# Reshaping a nanobody against TusB, substitution by substitution

The target was TusB, a sulfurtransferase complex subunit from Oceanospirillaceae: MSLHTLNKAPSGSSAIQDCLSALQAGDALLLIEDGVYAALDAYSPLFQHAESLAVDCYVLSADTDARGLSTLNPLFKAATYSTFVELSCQHHPVVSWA

The starting binder was a 122-residue nanobody: QVQLAESGGGLVQAGGSLRLSCAASGRTIRIYAMGWFRQAPGKERDFVAGIGWSSGTTYYADSVKGRFTITRDNYKNTLYLQMDSLKPEDTAVYYCKGLAYDYVTGYNDYVWGQGTLVTVSS

Here is the predicted structure of the unmutated complex.
């Protein structure tokens, strides 16, 4: 089961659509850097399929804090850098979407 | 504390049916049960079926399409898996997975049940 990381905001990039299309059941998704904007409630419809695939969704709290984001889609569990390291050890491969 | 508990497993003949339940409980926390996984002896845990917590959209592993049906009862906060036309290869421990959400604090976590054994004999 793969770990997918996404570092591009939904606006102005197709990386999110490519990432979501590649998700498989039981994968994990971690939003980092500008990718954390995808966790805003306005983008929640994009993740309906990920919900039905039982994908574990995370958002890096360092990056949401840096951007002042506070009201997020409940699908995304706040993650630390330690969480990121643990996920990378538990999943193979790790796929970056930039 | 947030807990998921599976029930309904047991021994059944091939061609038979079982209905699994996943009951969720917690103090002020709501649990959105999301799906079922299974683990056969000596194998990795595999996805079986999922249901989107926000939309109710369902998705099934190819191996169970047309035989298994996932449903959710929001009043009981319970997830169900109706398993029909069971085969010996369906023998596994079945796990429920959910998303725990504390609407007061915004805290969330992914949670697993303890598992229920399903044995399908020929």
């Amino acid at each position: 089961m793969s770990l997918h990381t996404l570092n591009k905001a939904p606006s102005g990039s197709s990386a999110i659509q490519d990432c979501l299309s590649a998700l498989q059941a039981g994968d994990a998704l971690l939003l980092i850097e500008d990718g954390v904007y995808a966790a805003l409630d306005a983008y929640s419809p994009l993740f309906q399929h990920a919900e039905s695939l039982a994908v574990d969704c995370y958002v890096l709290s360092a990056d949401t804090d840096a951007r002042g984001l506070s009201t997020l889609n409940p699908l995304f569990k706040a993650a630390t850098y330690s969480t990121f390291v643990e996920l990378s050890c538990q999943h193979h491969p790790v796929v970056s979407w930039a | 504390q947030v807990q998921l508990a599976e029930s309904g497993g047991g021994l059944v003949q091939a061609g038979g049916s079982l209905r699994l339940s996943c009951a969720a409980s917690g103090r002020t926390i709501r649990i959105y049960a999301m799906g079922w996984f299974r683990q056969a002896p000596g194998k990795e845990r595999d996805f079986v079926a999922g249901i989107g917590w926000s939309s109710g959209t369902t998705y099934y592993a190819d191996s169970v399409k047309g035989r298994f049906t996932i449903t959710r009862d929001n009043y009981k906060n319970t997830l169900y898996l109706q398993m029909d036309s069971l085969k010996p290869e369906d023998t596994a421990v079945y796990y429920c997975k959910g998303l725990a959400y504390d609407y007061v604090t915004g805290y969330n976590d992914y949670v697993w049940g303890q598992g229920t054994l399903v044995t399908v004999s020929s």

The site on TusB took in a helical stretch from Q48 to L53, the loop residues A25, A54 and P74 to F76, and strand residues including D56, C57, Y58 and K77. The nanobody met the helix with CDR2, the strands and P74 loop with CDR3, and the area around A54 with framework residues F37 and F47. Numbering runs sequentially along each chain and follows no antibody scheme.

All structures and changes in binding here were computed, not measured. Each candidate was built from and compared with the best so far, called the working design.

## N108S

In CDR3, N108 hydrogen-bonded to the backbone of target P74 and F76 and rested against K77. The predicted outcome of N108S was an improvement, and it became the working design.

Serine kept only the P74 bond, but binder L99 now reached target L75, and binder Y110 reached target K77. The smaller side chain may have let its neighbors settle closer.

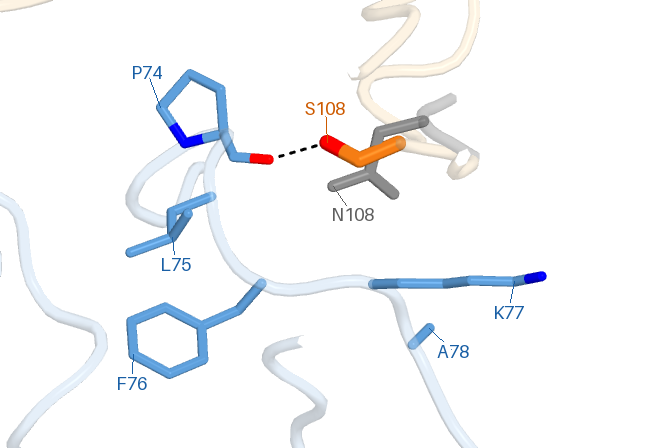
N108S beside target P74, F76 and K77, with the old side chain gray, the new one orange and target residues blue. The close-ups each come from a single predicted structure, whose polar contacts are dashed; the discussion ignores those that don't recur across predictions.

## S54N, S55T and S108N

In CDR2, S54 hydrogen-bonded to target E51 and S55 touched Q48, while S108 held the target's P74 backbone. Once S54N, S55T and S108N were introduced, the modeled interaction weakened sharply.

N108 recovered its earlier contacts and T55 still met Q48, but N54 only grazed E51. Losing those glutamate bonds may have added to the cost of undoing N108S.

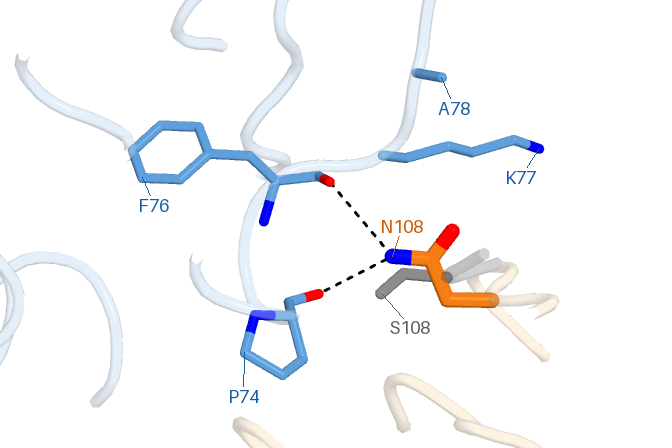
S108N near target P74, F76 and K77.

## S54Y, K97R and D109W

This candidate replaced S54, a partner of target E51, and two charged CDR3 residues. K97 formed a salt bridge with target D56 and bonded to the A54 backbone, while D109 paired with target K77. When modeled, the trio appeared to impair binding severely.

No reliable placement emerged. Two bulky aromatics had displaced small polar residues, and tryptophan cannot form a salt bridge, but the blame could not be divided.

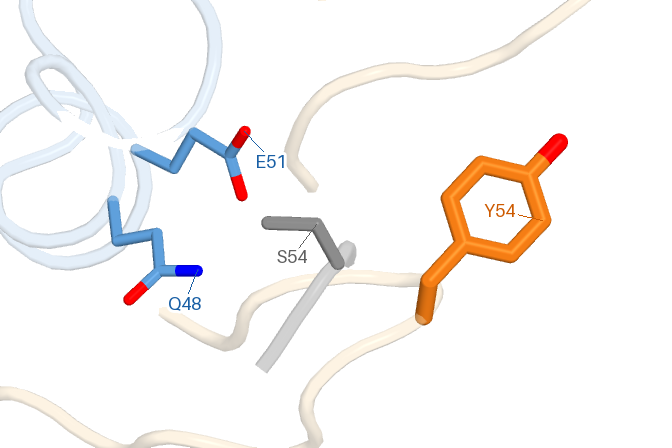
S54Y near target Q48 and E51, overlaid on the earlier design's pose.

## K97L, L99V and Y110Q

Within CDR3, K97 paired with target D56 and L99 touched L75. Y110 lay against target D56 and K77, bonding to the backbone of C57 and L75. What these substitutions produced was much weaker predicted binding.

The binder's position became uncertain. Removing a positive charge, shortening a hydrophobic side chain and giving up a ring plausibly left CDR3 with too little grip.

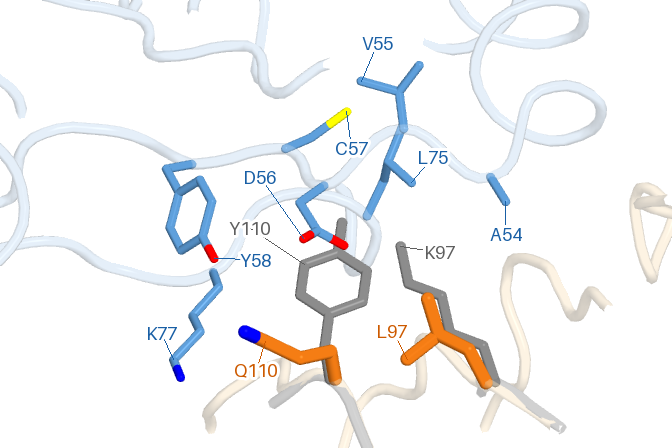
Y110Q and K97L near target A54, D56, C57 and K77, superposed on the earlier pose.

## T28S, S55T and L99M

T28 in CDR1 had no lasting contact with TusB, while S55 touched target Q48 and L99 touched L75. The predicted affinity of this candidate trailed that of the working design.

S28 stayed clear, T55 kept Q48, and M99 reached P74 as well as L75. These contacts do not explain the loss.

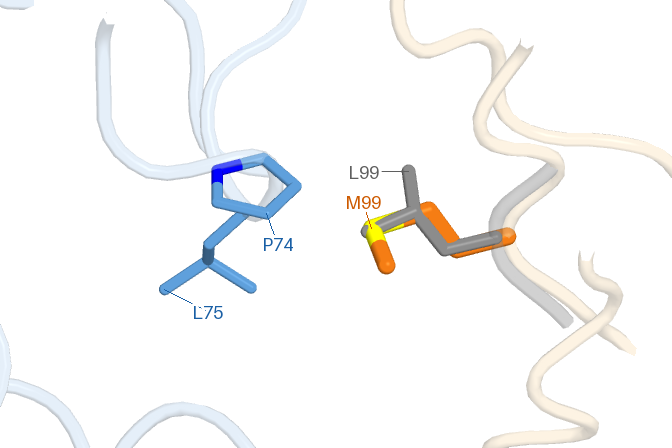
L99M beside target P74 and L75.

## D109T

This substitution changed only the CDR3 aspartate that formed a salt bridge with target K77. The calculation placed D109T far below the working design.

The complex no longer had a dependable geometry. Threonine can hydrogen-bond but has no charge to offer a lysine, which suggests that this ion pair was an important anchor.

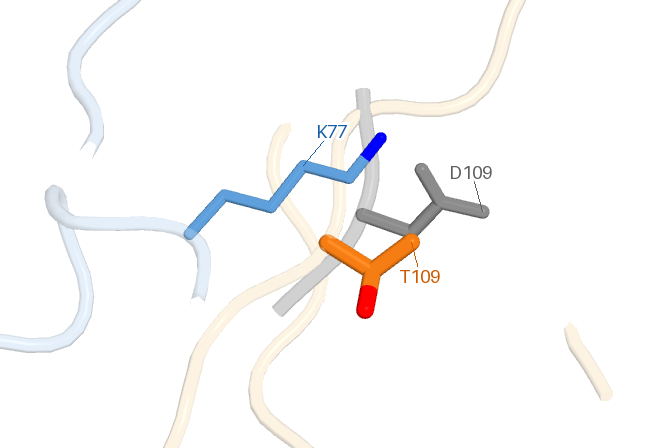
D109T beside target K77.

## M34N, S54L and Y110W

M34 in CDR1 touched target A54, S54 bonded to E51, and Y110 lay across D56 and K77. The predicted outcome of replacing all three was a large loss.

No convincing arrangement was found. Leucine lacks serine's hydroxyl, asparagine is more polar than methionine, and tryptophan needs more room than tyrosine. Any of these might have mattered.

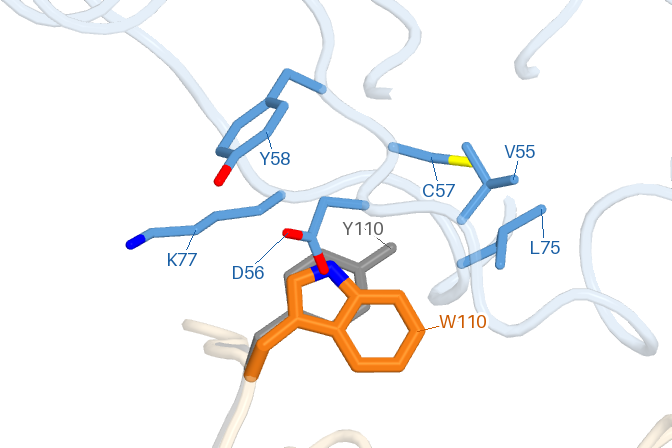
Y110W near target D56, C57, Y58 and K77.

## S54H, S108F and D109H

All three original residues made polar contacts, S54 with target E51, S108 with the P74 backbone and D109 with K77. Once rings replaced them, the computed interaction weakened greatly.

The docking was again unresolved. Given the D109T result, losing the negative charge may have been enough, so this says little about the other positions.

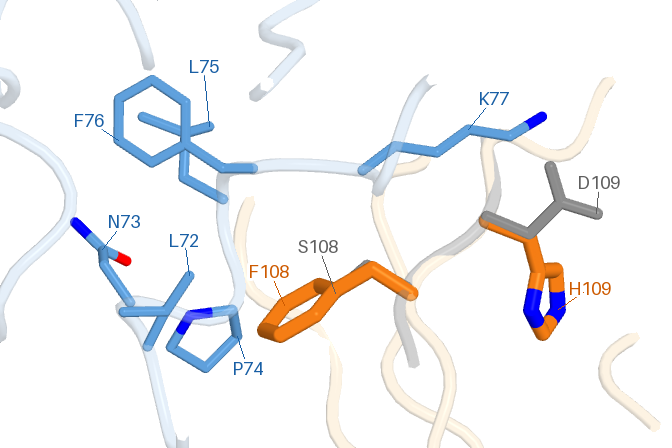
S108F and D109H near target P74, F76 and K77, laid onto the earlier design's pose.

## W53R, Y59D and Y110F

In CDR2, W53 leaned on target E51 and made a backbone hydrogen bond with it, while Y59 covered S52 and L53. In CDR3, Y110 touched target D56 and K77 and bonded to the C57 and L75 backbone. In the model, these substitutions appeared to enhance binding, and all three entered the working design.

R53 added a salt bridge to E51 and a hydrogen bond to target N73. D59 kept the S52 and L53 contacts and hydrogen-bonded to target H49 and S52. F110 gave up the hydroxyl's bonds but lay along D56, C57, Y58 and K77. Meanwhile, binder S54 lost its E51 bonds and binder M34 shifted from A54 to E51.

Better polar matching on the helix and a snug ring on the strands could both have helped, though no substitution was isolated.

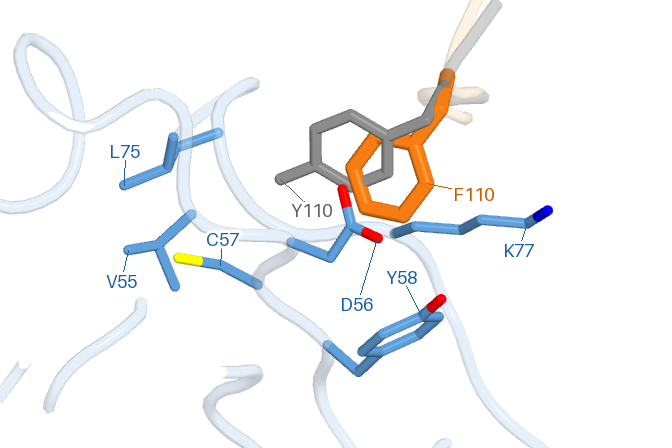
Y110F beside target D56, C57, Y58 and K77.

## Y32L, D59S and F110L

Y32 in CDR1 only brushed target P74, D59 bonded to H49 and S52, and F110 spanned the strand residues. What this combination produced was far weaker modeled binding.

L32 made firmer contact with P74, but S59 lost H49 and L110 lost C57 and Y58. Binder M34 and S55 also came away from the helix. The shorter side chain at 59 and smaller one at 110 probably covered too little of the site.

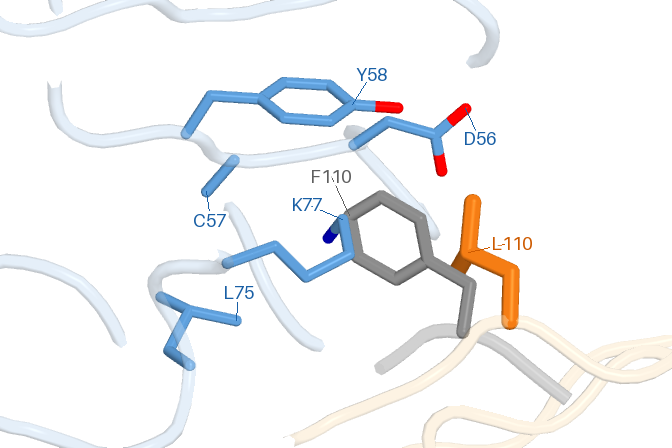
F110L near target D56, C57, Y58 and K77.

## S108N

Here S108, bonded to the target's P74 backbone, was changed on its own. The expected affinity with asparagine fell short of the working design's.

N108 added a bond to the F76 backbone and contact with K77, so the contacts alone do not account for the drop. Extra hydrogen bonds need not pay off, since polar groups must shed water to make them.

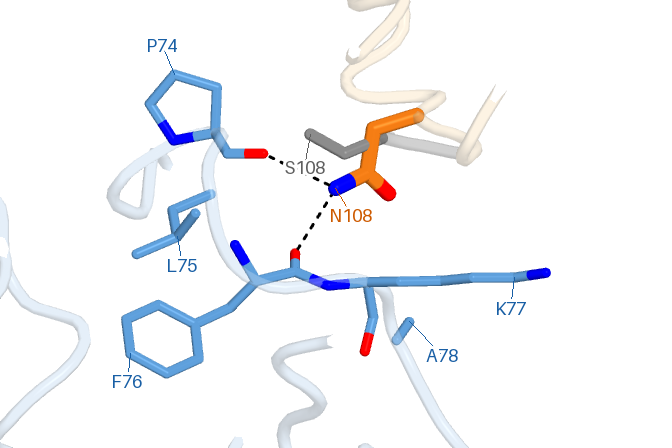
S108N beside target P74, F76 and K77.

## S55T, Y101R and F110W

S55 touched target Q48, Y101 in CDR3 rested on P74, and F110 lay along D56 to Y58 and K77. The prediction put this candidate well below the working design.

T55 kept Q48, but R101 hardly met P74, and binder M34 lost E51. W110 shifted toward target A54 and the V55 backbone, keeping D56 but leaving C57, Y58 and K77. The original rings probably fitted these surfaces better.

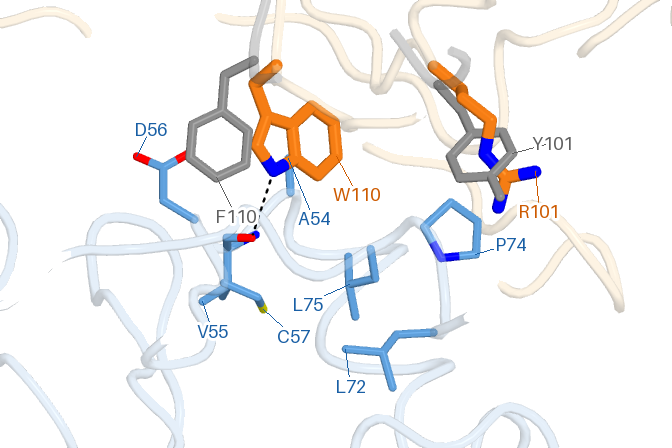
F110W and Y101R near target A54, V55, D56 and P74.

## K97Y, L99Y and S108Q

K97 engaged target D56 and A54, L99 touched L75, and S108 bonded to P74. The computed outcome of enlarging all three was a heavy loss.

The binder found no well-defined position. Crowding in CDR3 and removal of the D56 salt bridge are both plausible causes.

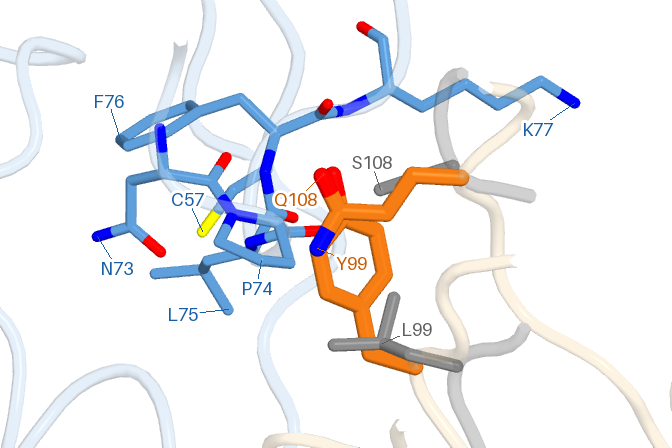
L99Y and S108Q near target P74, L75 and K77, overlaid on the earlier pose.

## G52V, R53K and F110K

G52 in CDR2 skimmed target E51 and S52, R53 engaged E51 and N73, and F110 covered the strands. With these substitutions, the predicted interaction weakened drastically.

No trustworthy complex resulted. Valine may not have fitted in glycine's place, and lysine at 110 would have put a positive charge beside target K77.

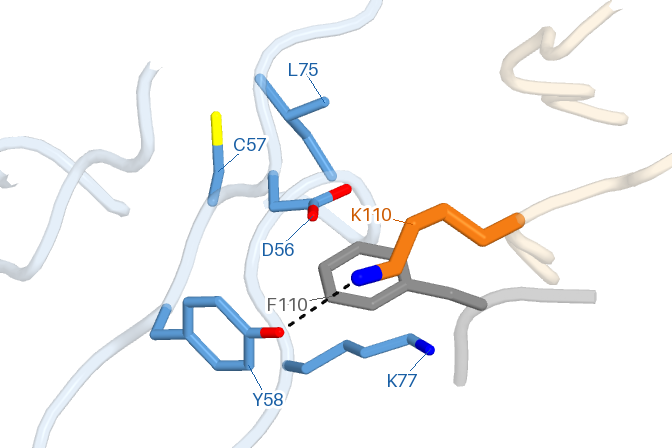
F110K near target D56, Y58 and K77.

## M34R

M34 in CDR1 lay against target E51. When modeled, M34R appeared to leave binding essentially unaffected, and the working design kept methionine.

Arginine bonded to the backbone of target A50 and V55 and touched A54. Those gains may have just offset the cost of burying a charge.

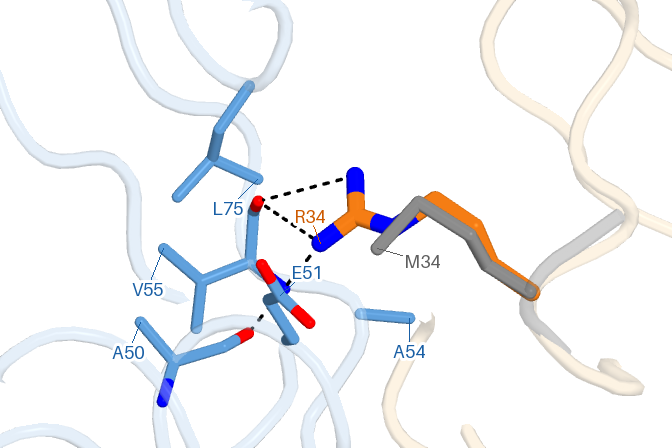
M34R among target A50, E51, A54 and V55.

## G52K, T57Y and K97R

In CDR2, G52 lightly touched target E51 and S52, and T57 rested on S52. K97 paired with target D56. What these larger residues produced was much weaker predicted binding.

The placement was too uncertain to interpret. Arginine preserved the charge at 97, so excess bulk, there or against the helix, is a reasonable suspect.

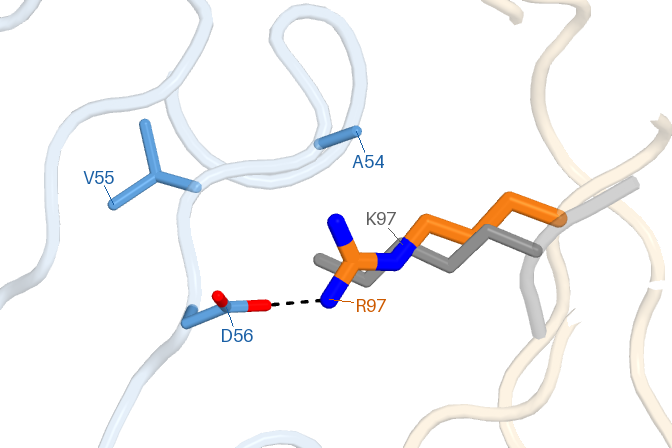
K97R near target A54, V55 and D56.

## M34P, V104S and S108N

M34 touched target E51, V104 in CDR3 made no consistent contact, and S108 bonded to the target's P74 backbone. The predicted affinity of this candidate exceeded that of the working design, and all three substitutions were kept.

P34 scarcely reached E51, but neighboring binder A33 now lay against it and made a backbone hydrogen bond. Binder R53 kept its backbone bond to E51 while losing the salt bridge and N73. S104 stayed off the target. N108 regained F76 and K77, adding a backbone bond with K77.

Because S108N alone had hurt, the gain probably depended on its companions. Proline may have reshaped CDR1 to present A33, though that was not tested separately.

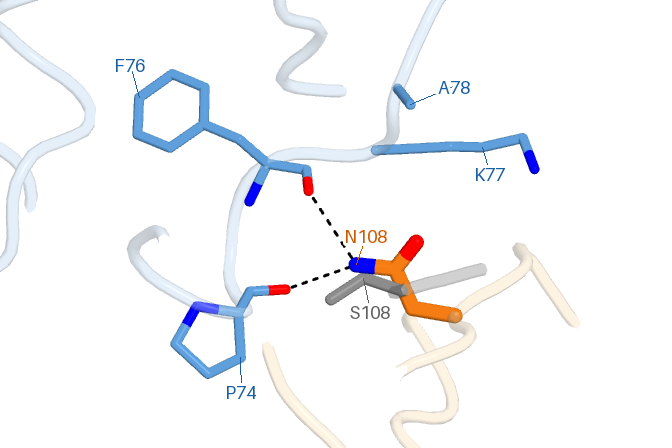
S108N beside target P74, F76, K77 and A78.

## The resulting design

The best design overall carried M34P, W53R, Y59D, V104S and Y110F, with position 108 back at asparagine. It was predicted to bind far better than the start, with a confidently modeled interface.

Its sequence was: QVQLAESGGGLVQAGGSLRLSCAASGRTIRIYAPGWFRQAPGKERDFVAGIGRSSGTTDYADSVKGRFTITRDNYKNTLYLQMDSLKPEDTAVYYCKGLAYDYSTGYNDFVWGQGTLVTVSS

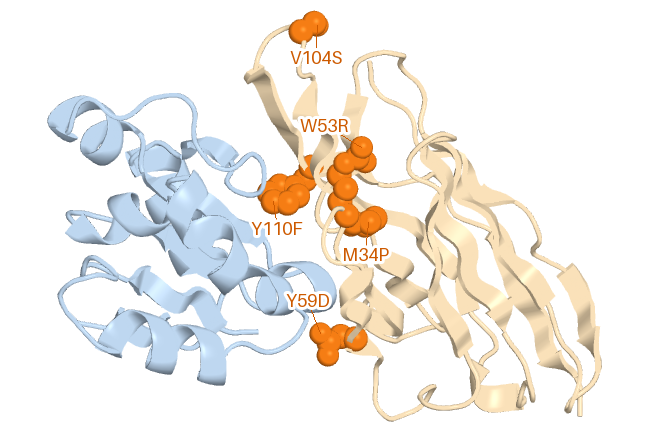
The whole final complex, with TusB pale blue, the nanobody pale orange and side chains that differ from the start as orange spheres.

## What TusB wants from a binder

The predictions favor an acidic residue at binder position 109, facing target K77, the clearest requirement to emerge from a single substitution. They also favor lysine at 97 opposite target D56, although it was only ever replaced in combination.

Around those charges, the preferred designs put phenylalanine at 110 against the target's strands, leucine at 99 on L75 and tyrosine at 101 on P74. Framework F37 and F47, never varied, covered the patch around target A54. Position 108 suited a small polar residue that bonds to the target's P74 loop, with serine or asparagine preferred according to context.

On the target's helix, the models favor polar partners: aspartate at binder 59 for H49 and S52, and backbone hydrogen bonds from A33 and R53 to E51. The arginine's salt bridge appeared dispensable in the final design, where proline occupied position 34.

The predictions argue most directly against removing the charge at 109. More tentatively, since these changes came in groups, they disfavor larger residues at binder positions 52 and 54, replacing K97, and anything at 110 that lacks a ring or is as large as tryptophan.